The target is tRNA threonylcarbamoyladenosine biosynthesis protein TsaE from Bacteroidota.

Target sequence: MQIQEFHCPSLSELSETARQVLAYGKERTVWLFEGEMGAGKTTFIKALCGVLGVSQTVQSPTFALVNEYATQAGETVYHFDFYRIKSEIEALDLGVEEYFDSGAYCFVEWPSLIPNLWPPDALLVSIIPNPDDSRTIRVQS

Starting minibinder sequence: SEKEKFYFKNYLTNRAIIKILIEKQKKTLAEYKKYPPDSPEGKKLKKKLENRAAYIEQYKAQKAYYYAQYLEEIA

Modelled complex:
């Protein structure tokens, strides 16, 4: 298990922090985002998508559980939010394992609600608010 | 206990996941047989079969883990 931390001093540094984290984690396509409600998971995912060249509006999925975006280079990015999921079987009915095997980036919010379905090589990204309103981004592989 | 319920629930969940993946494996195998093995479609389906087999083994291990934890908890 390897741990790397990144410091994001403010929202103005978010794109640069996202670039650094993406360069570090680029060999892994499935990224599992942990953090309290309001920690900045969706905001950081939006920044990562921006670095990847997504121009579409990035926001947490609705009842569909997954949003699909395209980069300017024509690559696909999937954004999952399992907050509203009723059971892990629902994720399997969606075919989540096929998304994970697709080779596309999969950014997953609330992965603790599907604890049995993660691929073993998924990247765990923790968004940790600091007292000064900065963020520590902890990446575990 | 809450730990007992947690472990047994996760055991049942993994058991259900395995059952569903085995059925998907049968369907994917049937589709794979429709293509030449060296075709783009055949290669893609073969990789899918291999990946799913590895997942099935992972879920079998998780099932066994949660059942063992459950037994320890009720002992």
């Amino acid at each position: 298990m390897q741990i790397q931390e990144f410091h994001c001093p403010s929202l103005s540094e978010l794109s640069e922090t996202a670039r650094q984290v993406l360069a570090y984690g680029k060999e892994r396509t499935v990224w599992l985002f942990e953090g309290e409600m309001g920690a900045g998971k969706t905001t950081f995912i939006k920044a990562l998508c921006g670095v990847l060249g997504v121009s579409q509006t990035v926001q947490s999925p609705t009842f569909a559980l997954v949003n699909e975006y395209a980069t300017q280079a024509g690559e696909t990015v999937y954004h999952f939010d399992f907050y509203r999921i009723k059971s892990e079987i629902e994720a399997l009915d969606l075919g989540v394992e096929e998304y994970f095997d697709s080779g596309a980036y999969c950014f997953v919010e609330w992965p603790s609600l599907i604890p049995n379905l993660w691929p073993p090589d998924a990247l765990l990204v923790s968004i940790i608010p600091n007292p000064d309103d900065s963020r520590t981004i902890r990446v575990q592989s | 206990s809450e730990k007992e319920k947690f472990y047994f629930k996760n055991y049942l969940t993994n058991r259900a996941i395995i059952k569903i993946l085995i059925e998907k494996q049968k369907k994917t195998l049937a589709e794979y047989k429709k293509y030449p093995p060296d075709s783009p479609e055949g290669k893609k389906l073969k990789k899918k079969l291999e990946n799913r087999a590895a997942y099935i083994e992972q879920y079998k291990a998780q099932k066994a883990y949660y059942y063992a934890q459950y037994l320890e908890e009720i002992a």

All structures and binding outcomes here are computed predictions, not measurements.

Is binding to the target preserved in the N10D+I20L+Q62L variant?

Prediction: No, it's reduced, so the starting design remains the running best. In that design, binder Asn10 (helix 1) and Gln62 (helix 2) hydrogen-bond to target Asn116, while binder Ile20 rests against target Ile89 and Leu92. Leucine at 62 cannot form side-chain hydrogen bonds, which may matter, but the variant has no reliable pose to check.

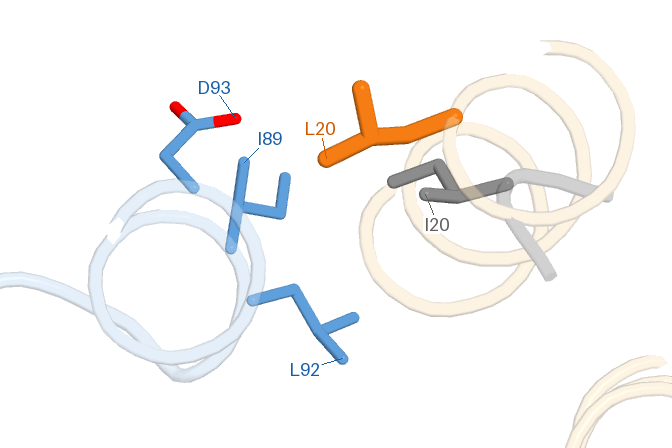
I20L near target Ile89, Leu92 and Asp93, with the old side chain gray, the new one orange and target residues blue. Here and below, any dashes link polar atoms that lie close in one sampled model; only those that persist from model to model count as bonds in the text.

How does N14Y+I20L+K24Q stack up against the running best on binding?

Prediction: Behind it. Binder Asn14 hydrogen-bonds to target Asn116, and binder Lys24 reaches both the backbone of target Leu92 and the charge of Glu97. Tyrosine adds bulk and glutamine removes a positive charge; either could explain the uncertain placement, as could Leu20.

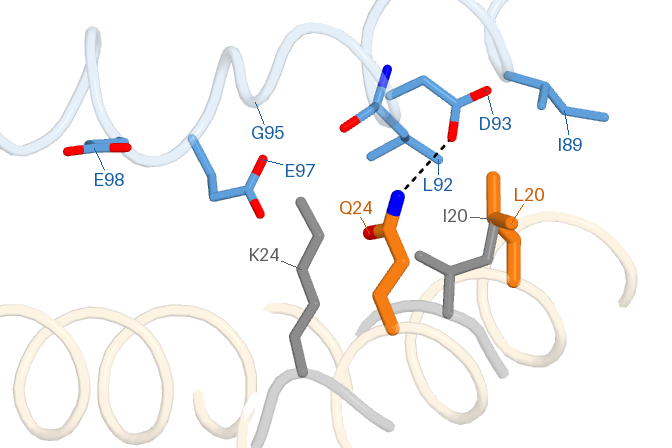
K24Q and I20L with target Ile89, Leu92, Glu97 and Glu98.

Where does T13S+Q58L+Q62E land relative to the running best?

Prediction: Below it, with no dependable pose. Binder Thr13 lies against target Glu88, while binder Gln58 and Gln62 hydrogen-bond to the target loop backbone at Trp118 and Asn116. Neither leucine nor charged glutamate has a side-chain hydrogen-bond donor, so the loop may lose its partners.

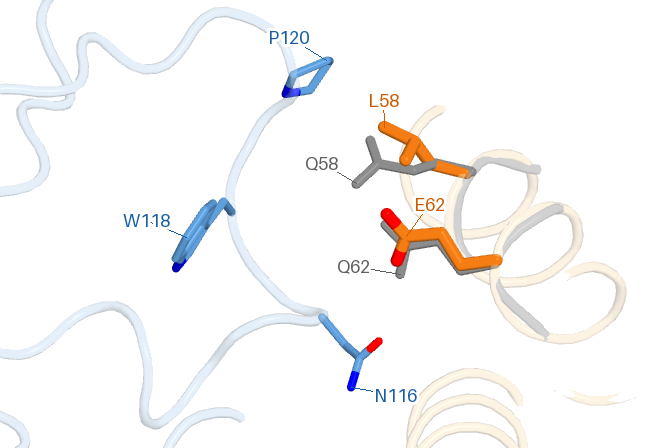
Q58L and Q62E laid onto the earlier pose, with target Asn116, Trp118 and Pro120.

Is binding preserved with T13R+N51F+Q58L?

Prediction: No, it's reduced. Larger side chains replace binder Thr13, beside target Glu88, and binder Asn51, beside target Asp101. Arginine could in principle pair with Glu88, but this step also removes the binder's Gln58 amide, and no convincing complex emerges.

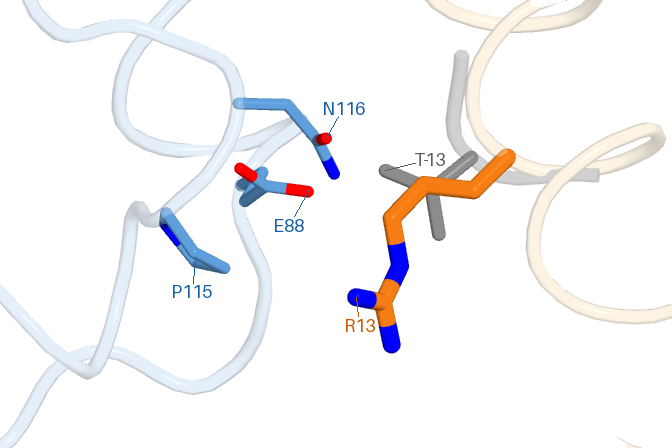
T13R with target Glu88, Pro115 and Asn116.

How does K48P+Y55M stack up against the running best?

Prediction: Behind it, and its position is uncertain. Binder Lys48 only grazes target Glu98, but proline there could disrupt helix 2. Binder Tyr55 hydrogen-bonds to target Asp101 and lies against Pro119; methionine offers neither its ring nor its hydroxyl.

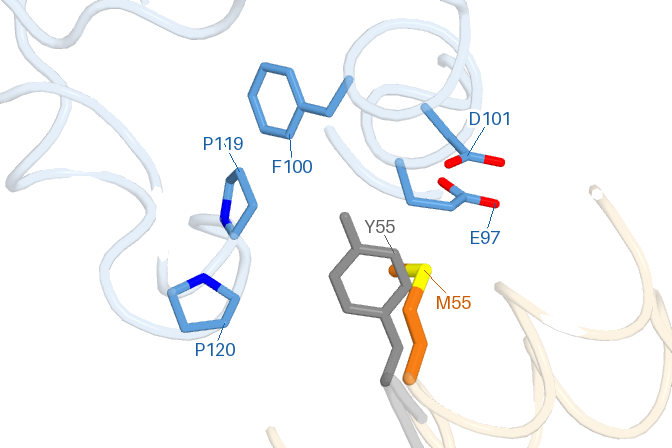
Y55M with target Phe100, Asp101 and Pro119.

Where does T13W+L21K+Y59T land relative to the running best?

Prediction: Below it. Binder Thr13 becomes much bulkier, Leu21 gains a charge beside target Glu97, and binder Tyr59 loses the ring that covers target Asn116 and Leu117. Without a trustworthy pose, these effects cannot be separated.

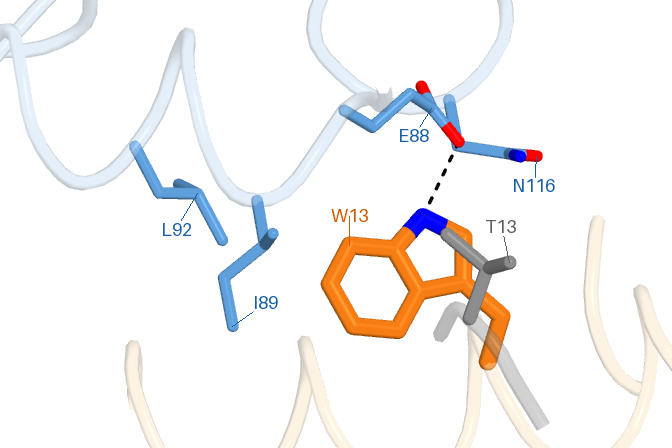
T13W with target Glu88, Ile89, Leu92 and Asn116.

Does the T13K+K24F variant preserve binding?

Prediction: No, it's reduced, and no clear docking emerges. Phenylalanine cannot reproduce binder Lys24's hydrogen bond to target Leu92 or its salt bridge to Glu97. A new lysine near target Glu88 apparently does not compensate.

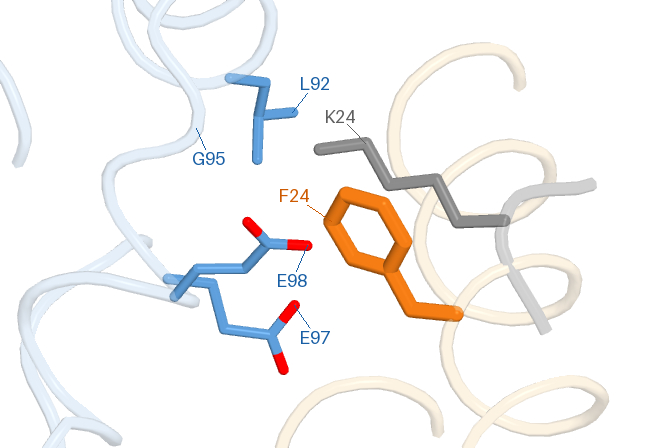
K24F with target Leu92, Glu97 and Glu98.

How does I17L+P37G stack up against the running best?

Prediction: Far ahead of it, and it becomes the running best. Binder Ile17 contacts target Leu92 and Leu117; leucine keeps both and also reaches Ile89. Binder Ala16 now meets target Ile89 too, and binder Gln62 settles against target Asn116. A closer fit to this hydrophobic patch is a plausible cause. Binder position 37, in a loop, makes no lasting target contact before or after, but an indirect contribution remains possible.

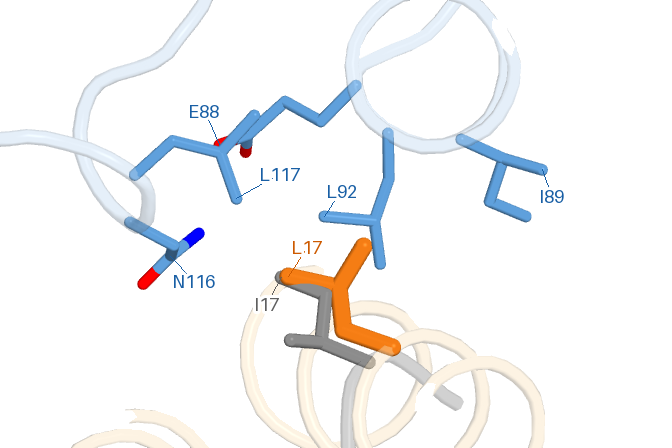
I17L with target Ile89, Leu92 and Leu117.

Where does L17M+L21K+Y59V land relative to the running best?

Prediction: Far below it, without a credible pose. Binder Leu17, Leu21 and Tyr59 together cover target Ile89, Leu92 and Leu117. A more flexible chain, a charge and a shorter side chain may together undo that packing.

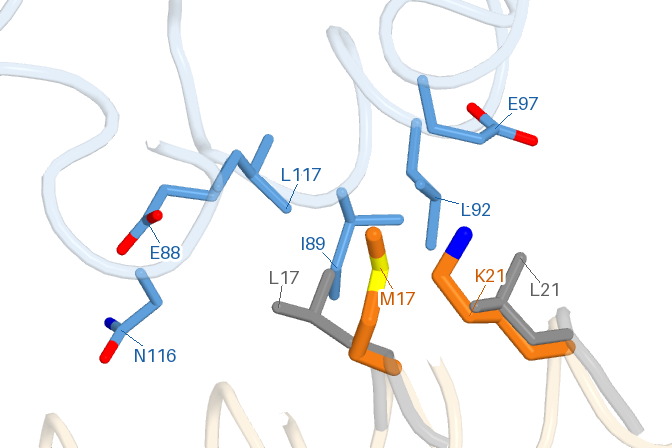
L17M and L21K laid onto the earlier pose, with target Ile89, Leu92, Glu97 and Leu117.

Is binding preserved with K24I?

Prediction: No, it's greatly reduced. Binder Lys24's hydrogen bond to the target Leu92 backbone and salt bridge to Glu97 disappear, and isoleucine finds no steady partner. The recently gained packing of binder Ala16 and Gln62 also goes. This lone substitution suggests that the position needs lysine's long reach and charged tip.

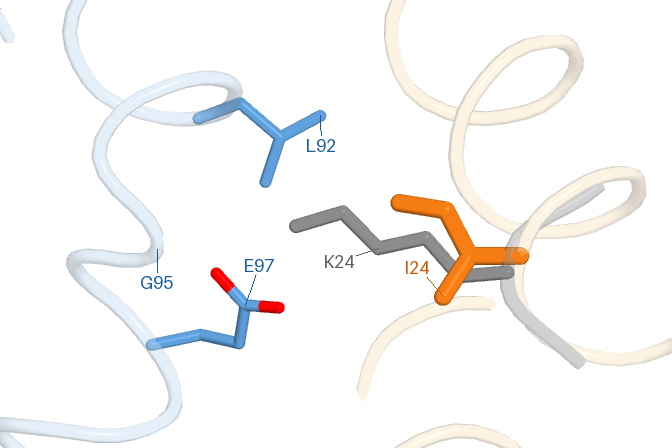
K24I with target Leu92, Gly95 and Glu97.

How does N10Y+N51V+Q62N stack up against the running best?

Prediction: Far behind it, with its placement unresolved. Binder Asn10 and Gln62 both hydrogen-bond to target Asn116; tyrosine may be too large there and asparagine too short. Valine also replaces the binder's polar Asn51 beside target Asp101, so the cause is ambiguous.

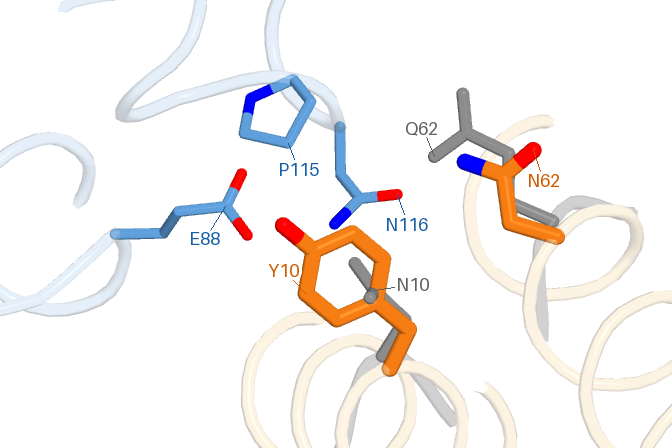
N10Y and Q62N with target Glu88, Pro115 and Asn116.

Where does L17D land relative to the running best?

Prediction: Far below it. Binder Leu17 sits against target Ile89, Leu92 and Leu117, and with aspartate there no reliable complex is found. Burying a charge among these hydrophobic side chains is probably too costly.

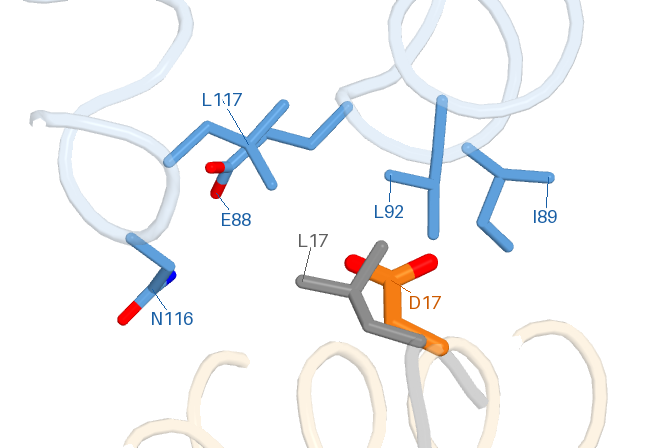
L17D laid onto the earlier pose, with target Ile89, Leu92 and Leu117.

Is binding preserved with L21D?

Prediction: Preserved and improved, so this is the new running best. Binder Leu21's contact with target Leu92 gives way to an aspartate near target Glu97, a like-charge pairing that should repel. The binder also loses Lys24's salt bridge to Glu97 and Ala16's contact with target Ile89. Meanwhile, binder Tyr59 gains a hydrogen bond to Glu97, and binder Gln58 gains one to the target Asn116 backbone. This rearrangement may outweigh the losses, but the aspartate's own contacts do not explain the improvement.

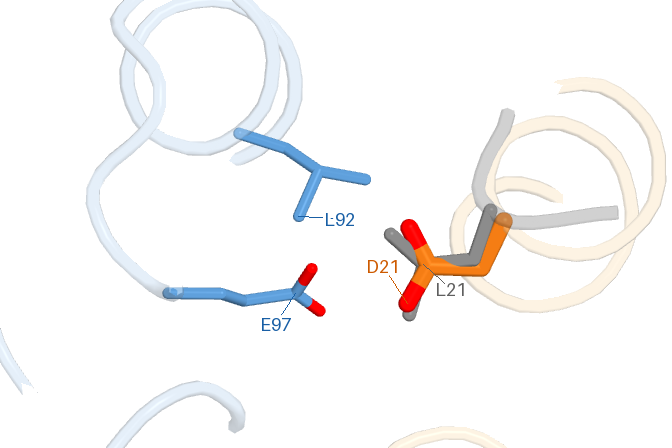
L21D with target Leu92 and Glu97.

How does N14I+Y55R stack up against the running best?

Prediction: Far behind it, with no settled pose. Isoleucine cannot keep binder Asn14's hydrogen bond to target Asn116. Arginine might seem suited to target Glu97 and Asp101, but it lacks the aromatic ring that binder Tyr55 lays against them. Either loss could be responsible.

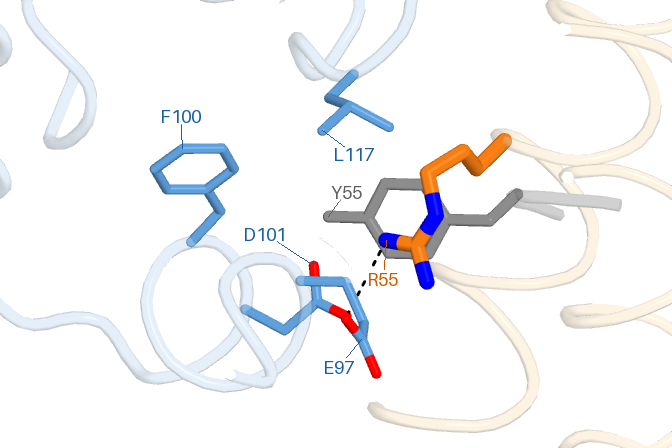
Y55R with target Glu97, Phe100, Asp101 and Leu117.

Where does L17V+Y55W+Y59H land relative to the running best?

Prediction: Above it, and all three substitutions carry forward. Binder Trp55 keeps tyrosine's contact with target Glu97 and hydrogen bond to Asp101, while spreading onto Phe100, Leu117, Trp118 and Pro119. Binder His59 gives up packing on target Leu117, keeps the hydrogen bond to Glu97 and adds one to the Asn116 backbone, which binder Gln58 releases. Binder Val17 still touches target Leu92 and Leu117, and binder Lys24 gains a salt bridge to target Glu98. Tryptophan's broader coverage is an appealing explanation, though no variant tests it alone.

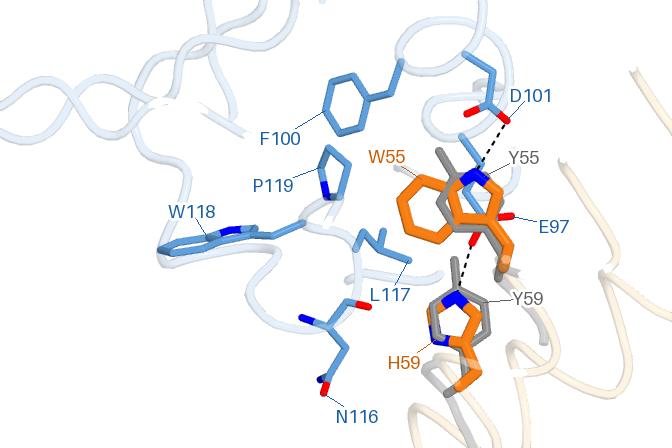
Y55W and Y59H with target Glu97, Phe100, Asp101, Asn116, Leu117, Trp118 and Pro119.

Is binding preserved with N51R+Y66K?

Prediction: No, it's greatly reduced. Binder Asn51 rests on target Asp101, and binder Tyr66 only brushes target Asn116. These modest contacts do not explain why the variant lacks a dependable pose, although arginine may crowd its site.

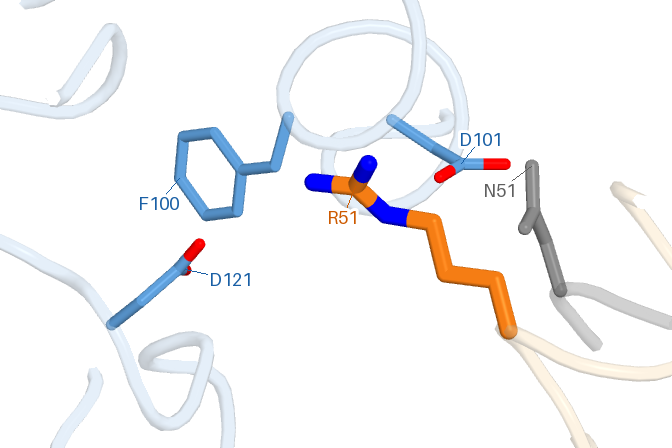
N51R with target Phe100, Asp101 and Asp121.

How does K24E+R52D stack up against the running best?

Prediction: Far behind it, and it cannot be placed with confidence. Binder Lys24 and Arg52 both form salt bridges with target Glu98. Reversing their charges probably turns attraction into repulsion, and glutamate cannot donate lysine's hydrogen bond to the target Leu92 backbone.

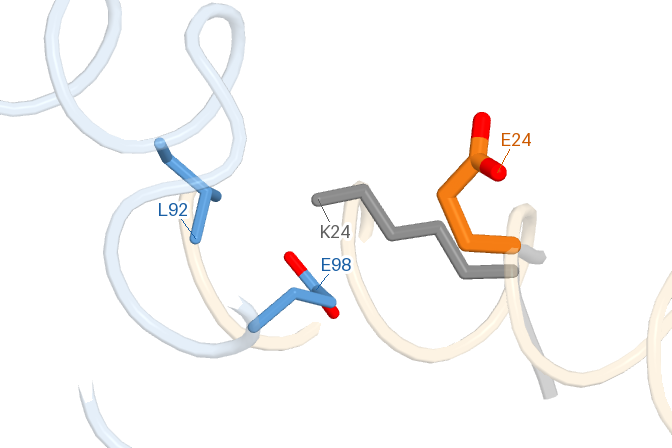
K24E laid onto the earlier pose, with target Leu92 and Glu98.

The best design overall carries I17V+L21D+P37G+Y55W+Y59H. It is predicted to bind far better than the starting design, and its interface is modelled with confidence.

Final sequence: SEKEKFYFKNYLTNRAVIKIDIEKQKKTLAEYKKYPGDSPEGKKLKKKLENRAAWIEQHKAQKAYYYAQYLEEIA

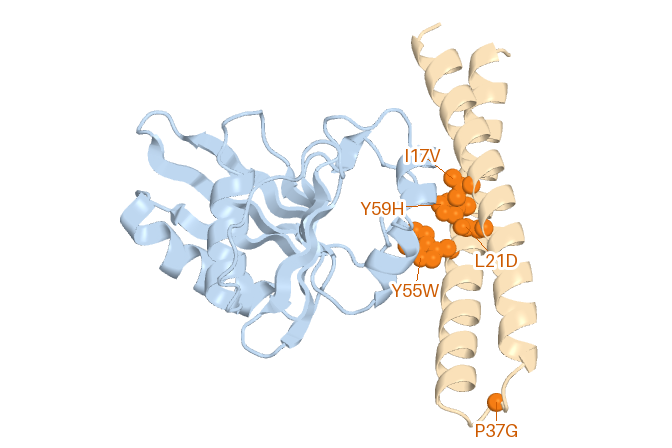
The whole final complex, with the target pale blue, the binder pale orange and side chains that differ from the start as orange spheres.

The predictions favor a binder that covers the target's Ile89, Leu92 and Leu117 with branched hydrophobic side chains: leucine or valine at binder position 17, alongside Ile20. At binder position 55, they favor a large aromatic residue that can hydrogen-bond to target Asp101, with tryptophan also reaching Phe100 and the neighboring loop.

Around this core, the favored binder offers hydrogen bonds to the target's Asn116 and Trp118 through Asn10, Asn14, Gln58, His59 and Gln62. It keeps Lys24 and Arg52 positive, facing target Glu98, with the lysine also reaching the Leu92 backbone. Binder Thr13 and Asn51 stay small and polar, although their replacements are only tested in combination. Aspartate is favored over leucine at binder position 21, for unclear reasons.

The clearest things to avoid, according to the predictions, are an acidic residue at binder position 17 and a hydrophobic replacement for Lys24. Combinations that reverse the charges facing target Glu98 or strip hydrogen-bond donors from beside the Asn116 loop are also predicted to weaken binding.